# Redesigning a nanobody against a DUF6907 domain-containing protein

The target is a DUF6907 domain-containing protein from Streptomyces.

Target sequence: MSARTVTVHTVDHGDVTIPEPSWCVEEHTFEAYRVDIQHTGPDLVLTVPAEGDVVPVFTAAIVKRPFSPQDPRTLVQLEVDEWRSFDAAGLDALAASLVEHAATLRKLARELSVLQEADQ

Starting nanobody, numbered sequentially along the chain: QVQLQESGGGLVQPGGSLRLSCAASGSFASSLTMGWYRQPPGKQREWVATIDPYGAALYADSVKGRFAISRDNAKNTVYLQMNDLKPEDTAVYYCNAWVGKGKSWGQGTQVTVSS

The predicted pose of the binder on its target:
């Protein structure tokens, strides 16, 4: 079975052909710089009850920048949501949600360890 | 894009049970956080339950202990088991999926709890 690849047109290195991880959802057509090429997985959205609804609090995605001088390993990026207001009952609900999300993040960390081992 | 299709609604007596299903299609559907909302007659849509791709579940207080959300990622399907149903559970039930910061919705399935 052939490994999947993608070709990215870069300004500084021309066309760069790289492996495409099975988890990547990016459409790679162009980057200004080779070092900025990034694979990104689907958003994992973690929600909490707030403001009469359920809203995102964290959004996590698996990422890899294969040419990064800082860290070319497979990582997870995490976005933390905007300011929100909570009353006392809302803070209790938030706390319960965070306990569930801690378990999810531990599972994600185990999966990330497997992906990082595969990088080597 | 994800497409969502609910099923399993119907008419049930108080104290009865129903299981709703939400079939998801599209690339990476098994990676999405999904959930259920409901819209009672004459009221605004309200949150019921949410489940992430790893099975962690959150519930609205009004349904805790009676409803259970689950998923089968091999079938890209999310379920809502509703037990000990009450007349106030009467609503159109909508499945949703979080796609980034937005939500995709199903068409809804009617649940009616009446003697």
């Amino acid at each position: 079975m052939s490994a999947r690849t993608v070709t990215v047109h870069t300004v500084d290195h021309g066309d760069v052909t790289i492996p495409e991880p099975s988890w990547c959802v990016e459409e790679h057509t162009f980057e200004a710089y080779r070092v900025d090429i990034q694979h990104t997985g689907p958003d994992l959205v973690l929600t909490v009850p707030a403001e009469g609804d359920v809203v995102p609090v964290f959004t996590a995605a698996i990422v890899k920048r294969p040419f990064s001088p800082q860290d070319p390993r497979t990582l997870v990026q995490l976005e933390v949501d905007e300011w929100r207001s909570f009353d006392a009952a809302g803070l209790d609900a938030l706390a319960a949600s965070l306990v569930e999300h801690a378990a999810t993040l531990r599972k994600l960390a185990r999966e990330l360890s497997v992906l990082q081992e595969a990088d080597q | 894009q994800v497409q969502l299709q609910e099923s399993g609604g119907g008419l049930v007596q108080p104290g009865g049970s129903l299981r709703l299903s939400c079939a998801a299609s599209g690339s990476f559907a098994s990676s999405l956080t999904m959930g259920w909302y409901r819209q009672p007659p004459g009221k605004q849509r309200e949150w019921v339950a949410t489940i992430d791709p790893y099975g962690a579940a959150l519930y609205a207080d009004s349904v805790k202990g009676r409803f259970a959300i689950s998923r089968d990622n091999a079938k890209n399907t999310v379920y809502l088991q509703m037990n000990d149903l009450k007349p106030e559970d009467t609503a159109v039930y909508y499945c949703n999926a979080w796609v980034g910061k937005g939500k995709s919705w199903g068409q809804g399935t009617q649940v009616t709890v009446s003697s």

Every structure and binding effect described here is a computed estimate, not a measurement, and would need experiments to confirm it.

## 1. F28S + Y54F + L58Y

Phe28, in the nanobody's CDR1, lies against the target's loop residues Trp23, Val25 and Pro42. In CDR2, Tyr54 rests on Thr104 and Lys107 of a target helix, hydrogen-bonds to Glu111, and uses its own backbone to hydrogen-bond to Lys107. Leu58, also in CDR2, covers Ser97 and Glu100 on the same helix. This step makes all three smaller, less polar or more aromatic in turn: serine, phenylalanine and tyrosine.

The calculation strongly disfavors the combination, and the working design stays as it was. The model finds no dependable placement for the variant, so its new contacts cannot be read. Serine offers much less nonpolar surface than phenylalanine, which may contribute, but the three replacements cannot be separated.

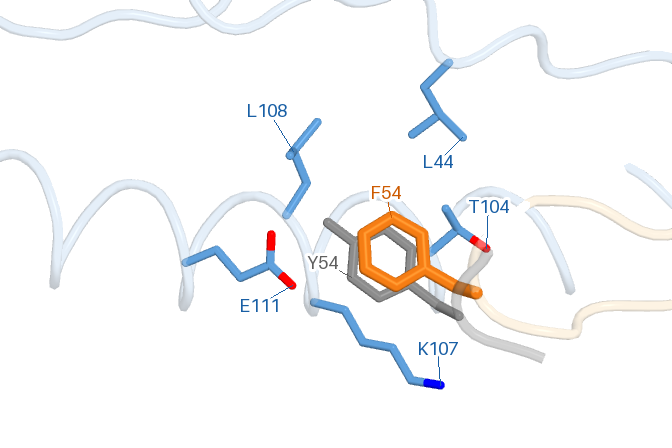
Close-up of Y54F, with the old side chain in gray, the new one in orange and the target's Leu44, Thr104, Lys107, Leu108 and Glu111 in blue. In every panel, a dashed line is a polar contact in that particular model; the description keeps to bonds found in a majority of the models.

## 2. F28W + A57S + W98F

Phe28 is replaced again, this time by tryptophan. Ala57 in CDR2, which only grazes the target's Glu100, becomes serine. Trp98 in CDR3, set against Val45, Thr47, Val54 and Pro56 on the target's strands, becomes phenylalanine.

In silico, the trio outperforms its parent by a clear margin, so all three replacements are carried forward. Trp28 keeps the contacts with Trp23, Val25 and Pro42, Ser57 still only grazes Glu100, and Phe98 keeps all its partners except Pro56. A likely reason is that both aromatic positions remain aromatic against a largely nonpolar surface, though which replacement brings the gain is unresolved.

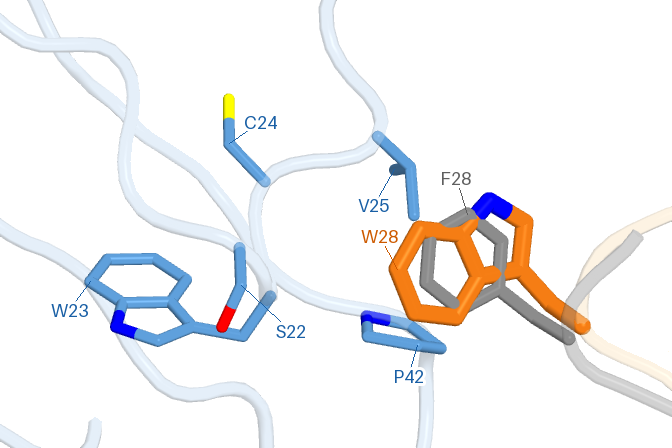
Close-up of F28W with the target's Ser22, Trp23, Cys24, Val25 and Pro42.

## 3. D52E + A56F + L58Y

All three positions are in CDR2. Asp52 touches the target's Thr104 and hydrogen-bonds to it, Ala56 sits close to Glu100 and Thr104 with little real contact, and Leu58 covers Ser97 and Glu100. They become glutamate, phenylalanine and tyrosine.

The result is computed to be highly unfavorable, and none of the three is kept. Yet new contacts abound: Glu52 hydrogen-bonds to Thr47, Phe56 covers Ser97 and Glu100, and Tyr58 reaches Thr47, Pro49, Val54 and His101. Elsewhere, the salt bridge from the binder's Lys103 to the target's Asp53 disappears, as does the backbone hydrogen bond from Tyr54 to Lys107. The larger side chains probably disturb established contacts that the new ones do not repay.

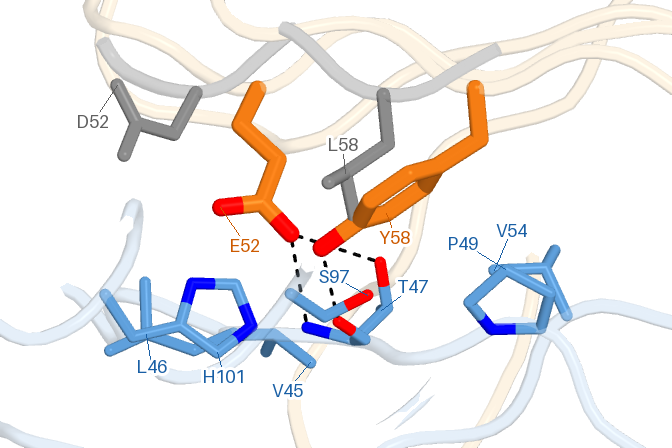
Close-up of L58Y and D52E with the target's Val45, Leu46, Thr47, Pro49, Val54, Ser97 and His101.

## 4. S31N + T33P

Both replacements fall in CDR1. Ser31 rests on the target's Pro42, while Thr33 touches Val45 and its side chain hydrogen-bonds to that residue's backbone. Asparagine takes the first position and proline the second.

This pair underperforms badly in silico, leaving the working design unchanged. No trustworthy placement emerges, so the new contacts are unknown. Proline's side chain cannot make the hydrogen bond that threonine makes to Val45, a plausible part of the loss, although S31N was changed at the same time.

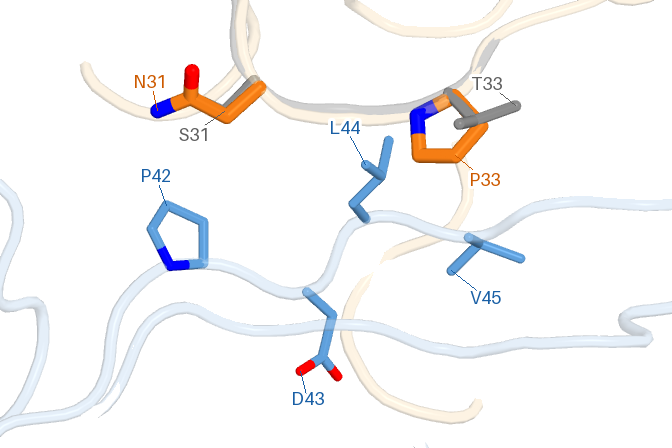
Close-up of T33P and S31N, laid onto the earlier design's pose, with the target's Pro42, Asp43, Leu44 and Val45.

## 5. S31R + T50I + L58I

Ser31, against Pro42, becomes arginine. Thr50, a CDR2 residue at the edge of the target's Thr47 and Val54, becomes isoleucine, as does Leu58, which covers Ser97 and Glu100.

The calculation is neutral: the variant comes out about level with the working design, which is retained. Arg31 keeps Pro42 and adds a salt bridge with the target's Glu111, and Ile50 settles against Val54. Ile58, however, now meets Pro49 instead of Ser97 and Glu100, and the binder's Thr33 loses its packing against Val45. Gains and losses may simply offset one another.

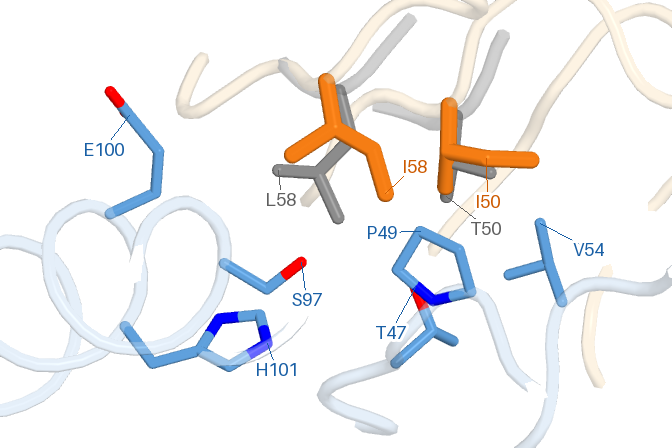
Close-up of L58I and T50I with the target's Thr47, Pro49, Val54, Ser97, Glu100 and His101.

## 6. G100A

Gly100, in CDR3, comes near the target's Asp43, Val45 and Pro56 without substantial contact. Alanine replaces it, alone.

This replacement is disfavored by the calculation, plainly though not drastically, and glycine stays. Ala100 remains only at the margin of Asp43, while the neighboring Lys101 loses its salt bridge with the target's Glu79. Even one added methyl group may be enough to disturb this part of the loop.

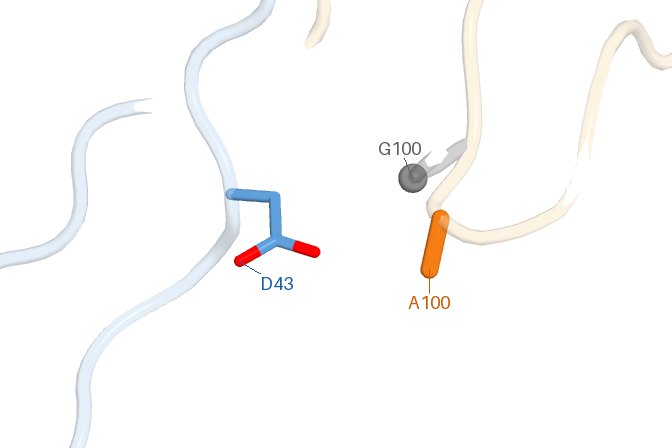
Close-up of G100A with the target's Asp43.

## 7. Y54K

Tyr54 lies against Thr104 and Lys107, hydrogen-bonds to Glu111 and makes a backbone hydrogen bond to Lys107. Here lysine replaces it, with no other change.

The working design is kept, because Y54K is computed to be far less favorable. Lys54 retains the backbone hydrogen bond, forms a salt bridge with Glu111 and touches Leu44 and Thr104, but its packing against Lys107 is gone. The likely cost is the aromatic ring, which the new salt bridge does not seem to replace.

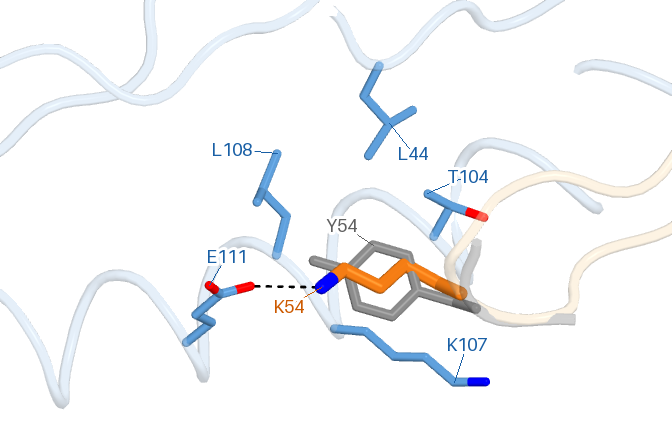
Close-up of Y54K with the target's Leu44, Thr104, Lys107, Leu108 and Glu111.

## 8. A56G + S57K

These CDR2 neighbors both sit beside the target's helix without firm contact, Ala56 near Glu100 and Thr104, Ser57 near Glu100. Glycine and lysine replace them.

The pair is favored by the calculation, a clear improvement, and both replacements join the working design. Gly56 stays at the same margin, while Lys57 gains a hydrogen bond to Glu100 through its backbone. Nearby, the binder's Trp47 forms a backbone-to-backbone hydrogen bond with Gly52, and Asp52 now touches Leu46. Lysine's positive charge may also suit the acidic Glu100, but no salt bridge is modelled, and the two effects cannot be divided.

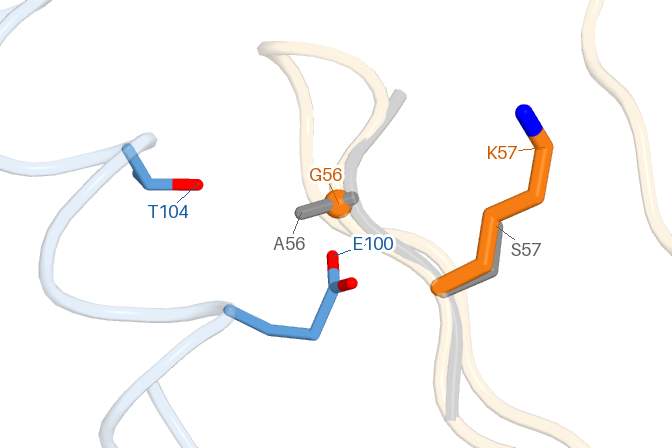
Close-up of A56G and S57K with the target's Glu100 and Thr104.

## 9. Y54D

Tyr54 now lies against Leu44, Thr104, Lys107 and Leu108, with its hydrogen bonds to Lys107 and Glu111 intact. Aspartate replaces it.

In silico, Y54D falls far short of the working design, so tyrosine remains. The variant has no reliable predicted placement. Aspartate is small, acidic and without a ring, so it probably cannot cover the nonpolar part of this surface, and it brings negative charge towards Glu111.

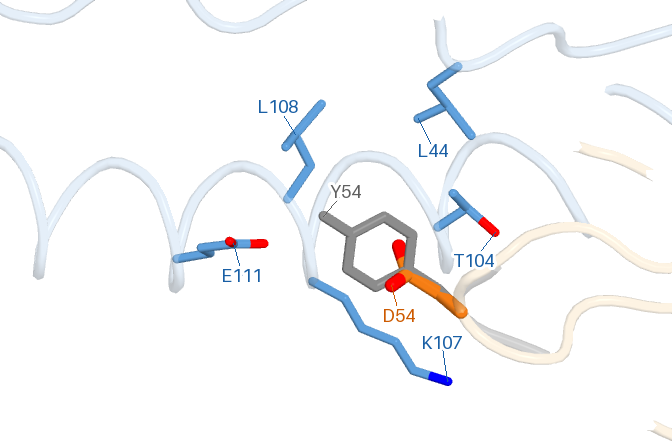
Close-up of Y54D, laid onto the earlier design's pose, with the target's Leu44, Thr104, Lys107, Leu108 and Glu111.

## 10. K101R

Lys101, in CDR3, holds a salt bridge with the target's Glu79. Arginine replaces it, keeping the positive charge.

The two versions are computed to be practically equal, and lysine is kept. Arg101 bridges both Glu79 and Asp81 but also comes close to the target's Arg84. Repulsion between the two arginines may cancel the extra attraction.

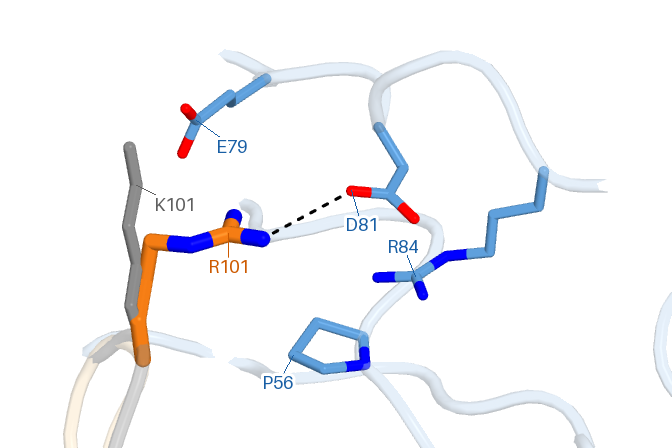
Close-up of K101R with the target's Pro56, Glu79, Asp81 and Arg84.

## 11. T33N + L58D + G100F

Thr33 touches Val45 and hydrogen-bonds to its backbone, Leu58 covers Ser97 and Glu100, and Gly100 skirts Asp43 and Val45. Asparagine, aspartate and phenylalanine take their places.

A large predicted loss follows, and all three are dropped. With no dependable placement, no new contacts can be described. Aspartate trades leucine's nonpolar surface for a negative charge near the acidic Glu100, a probable handicap, but the other two replacements may matter as much.

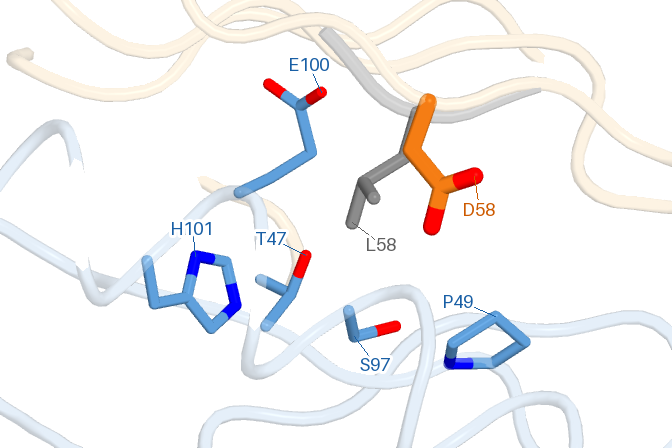
Close-up of L58D, laid onto the earlier design's pose, with the target's Thr47, Pro49, Ser97, Glu100 and His101.

## 12. G56E + G100R

Gly56 lies at the margin of Glu100 and Thr104, and Gly100 at that of Asp43 and Val45. Both glycines give way to long charged residues, glutamate and arginine.

The calculation strongly disfavors this pair, so both glycines stay. Glu56 forms a salt bridge with Lys107 but crowds the like-charged Glu100; Arg100 bridges Asp43 and Glu79. Meanwhile, the binder's Trp47 loses its backbone hydrogen bond with Gly52, and Thr33 its packing against Val45. Bulk where glycine sat probably costs more than the new charge pairs return.

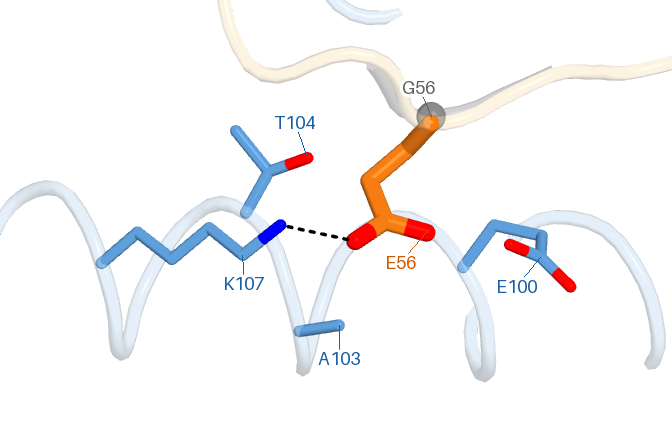
Close-up of G56E with the target's Glu100, Ala103, Thr104 and Lys107.

## 13. L32V + T50S

Leu32 in CDR1 comes near the target's Asp43, and Thr50 in CDR2 near Thr47 and Val54, neither with much contact. Each loses a little bulk, to valine and serine.

Despite the modest chemistry, the pair is computed to be very unfavorable, and the working design stands. No confident arrangement is available to inspect, and the slight original contacts do not explain so large a drop.

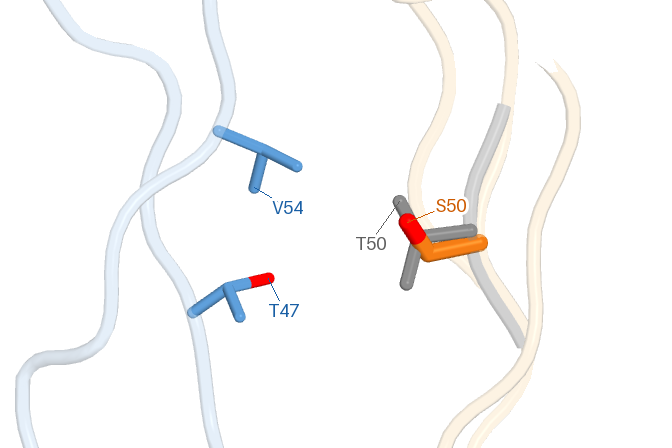
Close-up of T50S with the target's Thr47 and Val54.

## 14. W28D + D52L

Trp28 lies against Trp23, Cys24, Val25 and Pro42. Asp52 touches Leu46 and Thr104 and hydrogen-bonds to the latter. Aspartate replaces the tryptophan, and leucine the aspartate.

Both are rejected after a severe predicted loss. The variant's placement is too uncertain to interpret. The chemistry suggests a double cost: a charge replaces an aromatic ring on a nonpolar patch, and leucine cannot hydrogen-bond to Thr104 through its side chain.

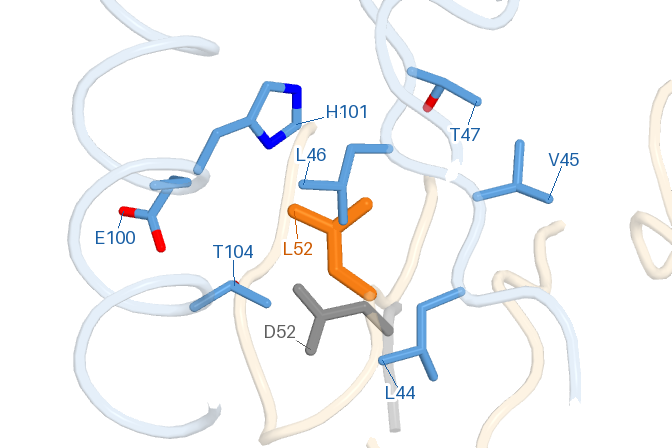
Close-up of D52L with the target's Leu44, Val45, Leu46, Thr47, Glu100, His101 and Thr104.

## 15. T33S + L58R + G100N

Thr33, with its contact and hydrogen bond at Val45, becomes serine. Leu58, over Ser97 and Glu100, becomes arginine, and Gly100, close to Asp43 and Val45, becomes asparagine.

The trio greatly underperforms the working design in silico, and nothing is carried forward. Again the model offers no reliable placement. Arginine's charge is opposite to that of Glu100, yet that does not rescue the variant; losing leucine's compact nonpolar surface may be part of the reason.

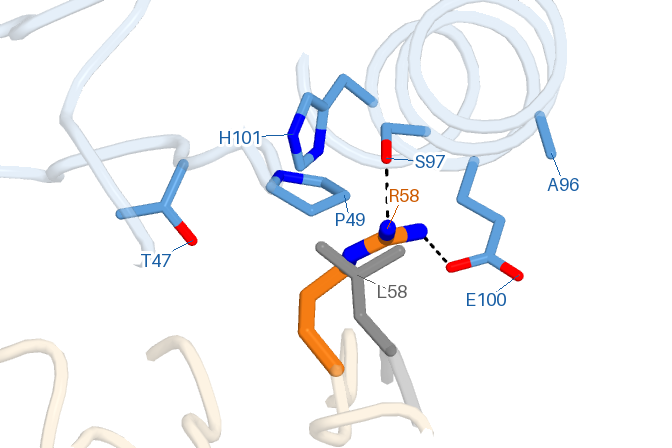
Close-up of L58R with the target's Thr47, Pro49, Ala96, Ser97, Glu100 and His101.

## 16. G102E

Gly102 sits in CDR3 between two lysines that face the target, but makes no steady contact itself. Glutamate replaces it, alone.

The calculation favors this replacement clearly, and Glu102 enters the working design. It too makes no steady contact with the target. Instead, its neighbors Phe98 and Lys101 both gain packing against Pro56. The benefit may therefore be indirect, through the loop, though the contacts do not establish how.

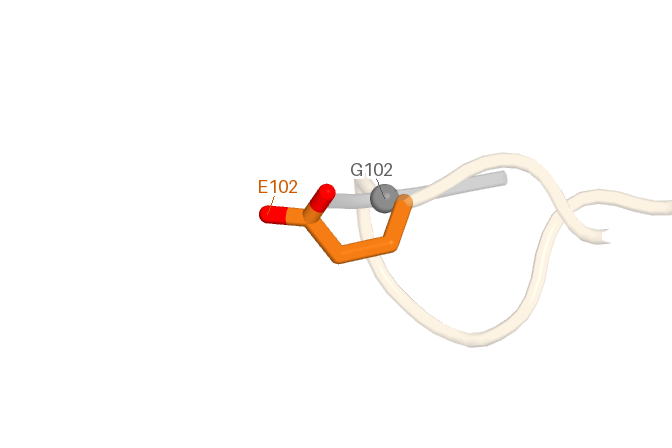
Close-up of G102E, where no target residue is close enough to be drawn.

## 17. G56R

Gly56 still lies at the edge of Glu100 and Thr104. Arginine replaces it, with no other change.

G56R is computed to be far worse, so glycine is retained. This happens even though Arg56 forms a salt bridge with Glu100 and hydrogen bonds to Ser97 and the backbone of Thr47. In exchange, Trp47 loses Pro49 and its backbone hydrogen bond with Gly52, and Asp52 loses Leu46. A large side chain here seems to displace neighbors, whatever its charge.

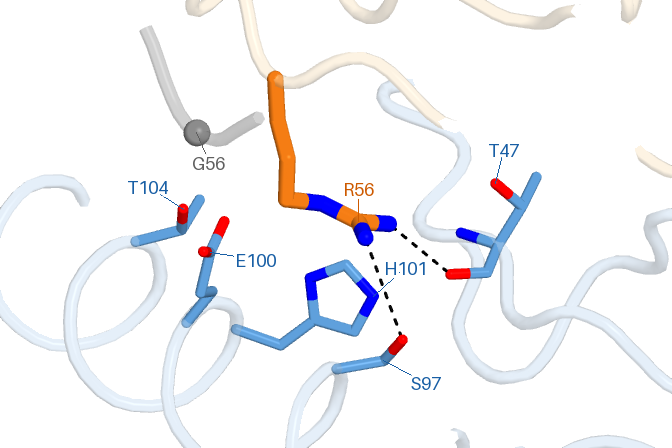
Close-up of G56R with the target's Thr47, Ser97, Glu100, His101 and Thr104.

## The resulting design

The overall best is the working design from step 16, carrying F28W, A56G, A57K, W98F and G102E relative to the start. It is predicted to be far better than the starting nanobody.

Final nanobody sequence: QVQLQESGGGLVQPGGSLRLSCAASGSWASSLTMGWYRQPPGKQREWVATIDPYGGKLYADSVKGRFAISRDNAKNTVYLQMNDLKPEDTAVYYCNAFVGKEKSWGQGTQVTVSS

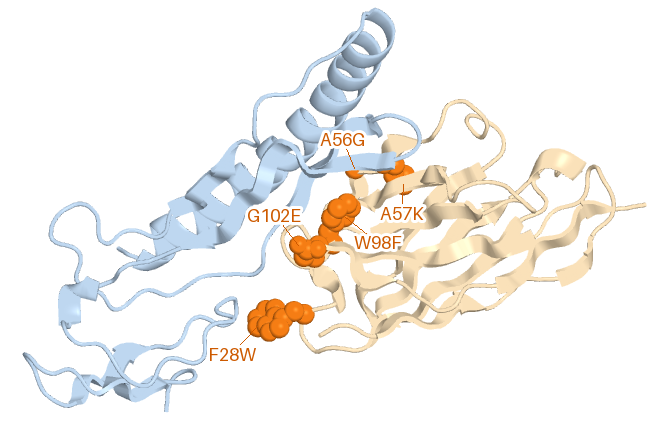
The whole final complex, with the target in pale blue, the nanobody in pale orange and the side chains that differ from the start as orange spheres.

## What this target wants from a binder

The predictions favor aromatic side chains on the target's nonpolar patches: tryptophan at 28 against Trp23, Val25 and Pro42, and phenylalanine at 98 against Val45, Thr47, Val54 and Pro56. Tyrosine at 54 is the best-supported choice on the helix, since lysine and aspartate each fail there alone; phenylalanine was tried only in company. Leucine suits 58. Isoleucine appears in a neutral combination, while tyrosine, aspartate and arginine appear only in poor ones.

Polar and charged residues help where they have a definite partner. Thr33 pairs with the backbone of Val45, Asp52 with Thr104, and Lys103, never varied, with Asp53. A positive charge at 101 suits Glu79 and Asp81, with lysine and arginine about equal. Lysine at 57 and glutamate at 102 are also favored, the first with its share of the credit uncertain, the second without a clear mechanism.

The predictions advise against bulk at 56, where arginine alone is costly despite good new contacts, and against replacing Gly100, where even alanine hurts. Changes at 32, 33, 50 and 52 call for caution, but their effects were never isolated. The broader lesson is that a new salt bridge or hydrogen bond is worth little, by these predictions, if gaining it disrupts the packing and backbone contacts already in place.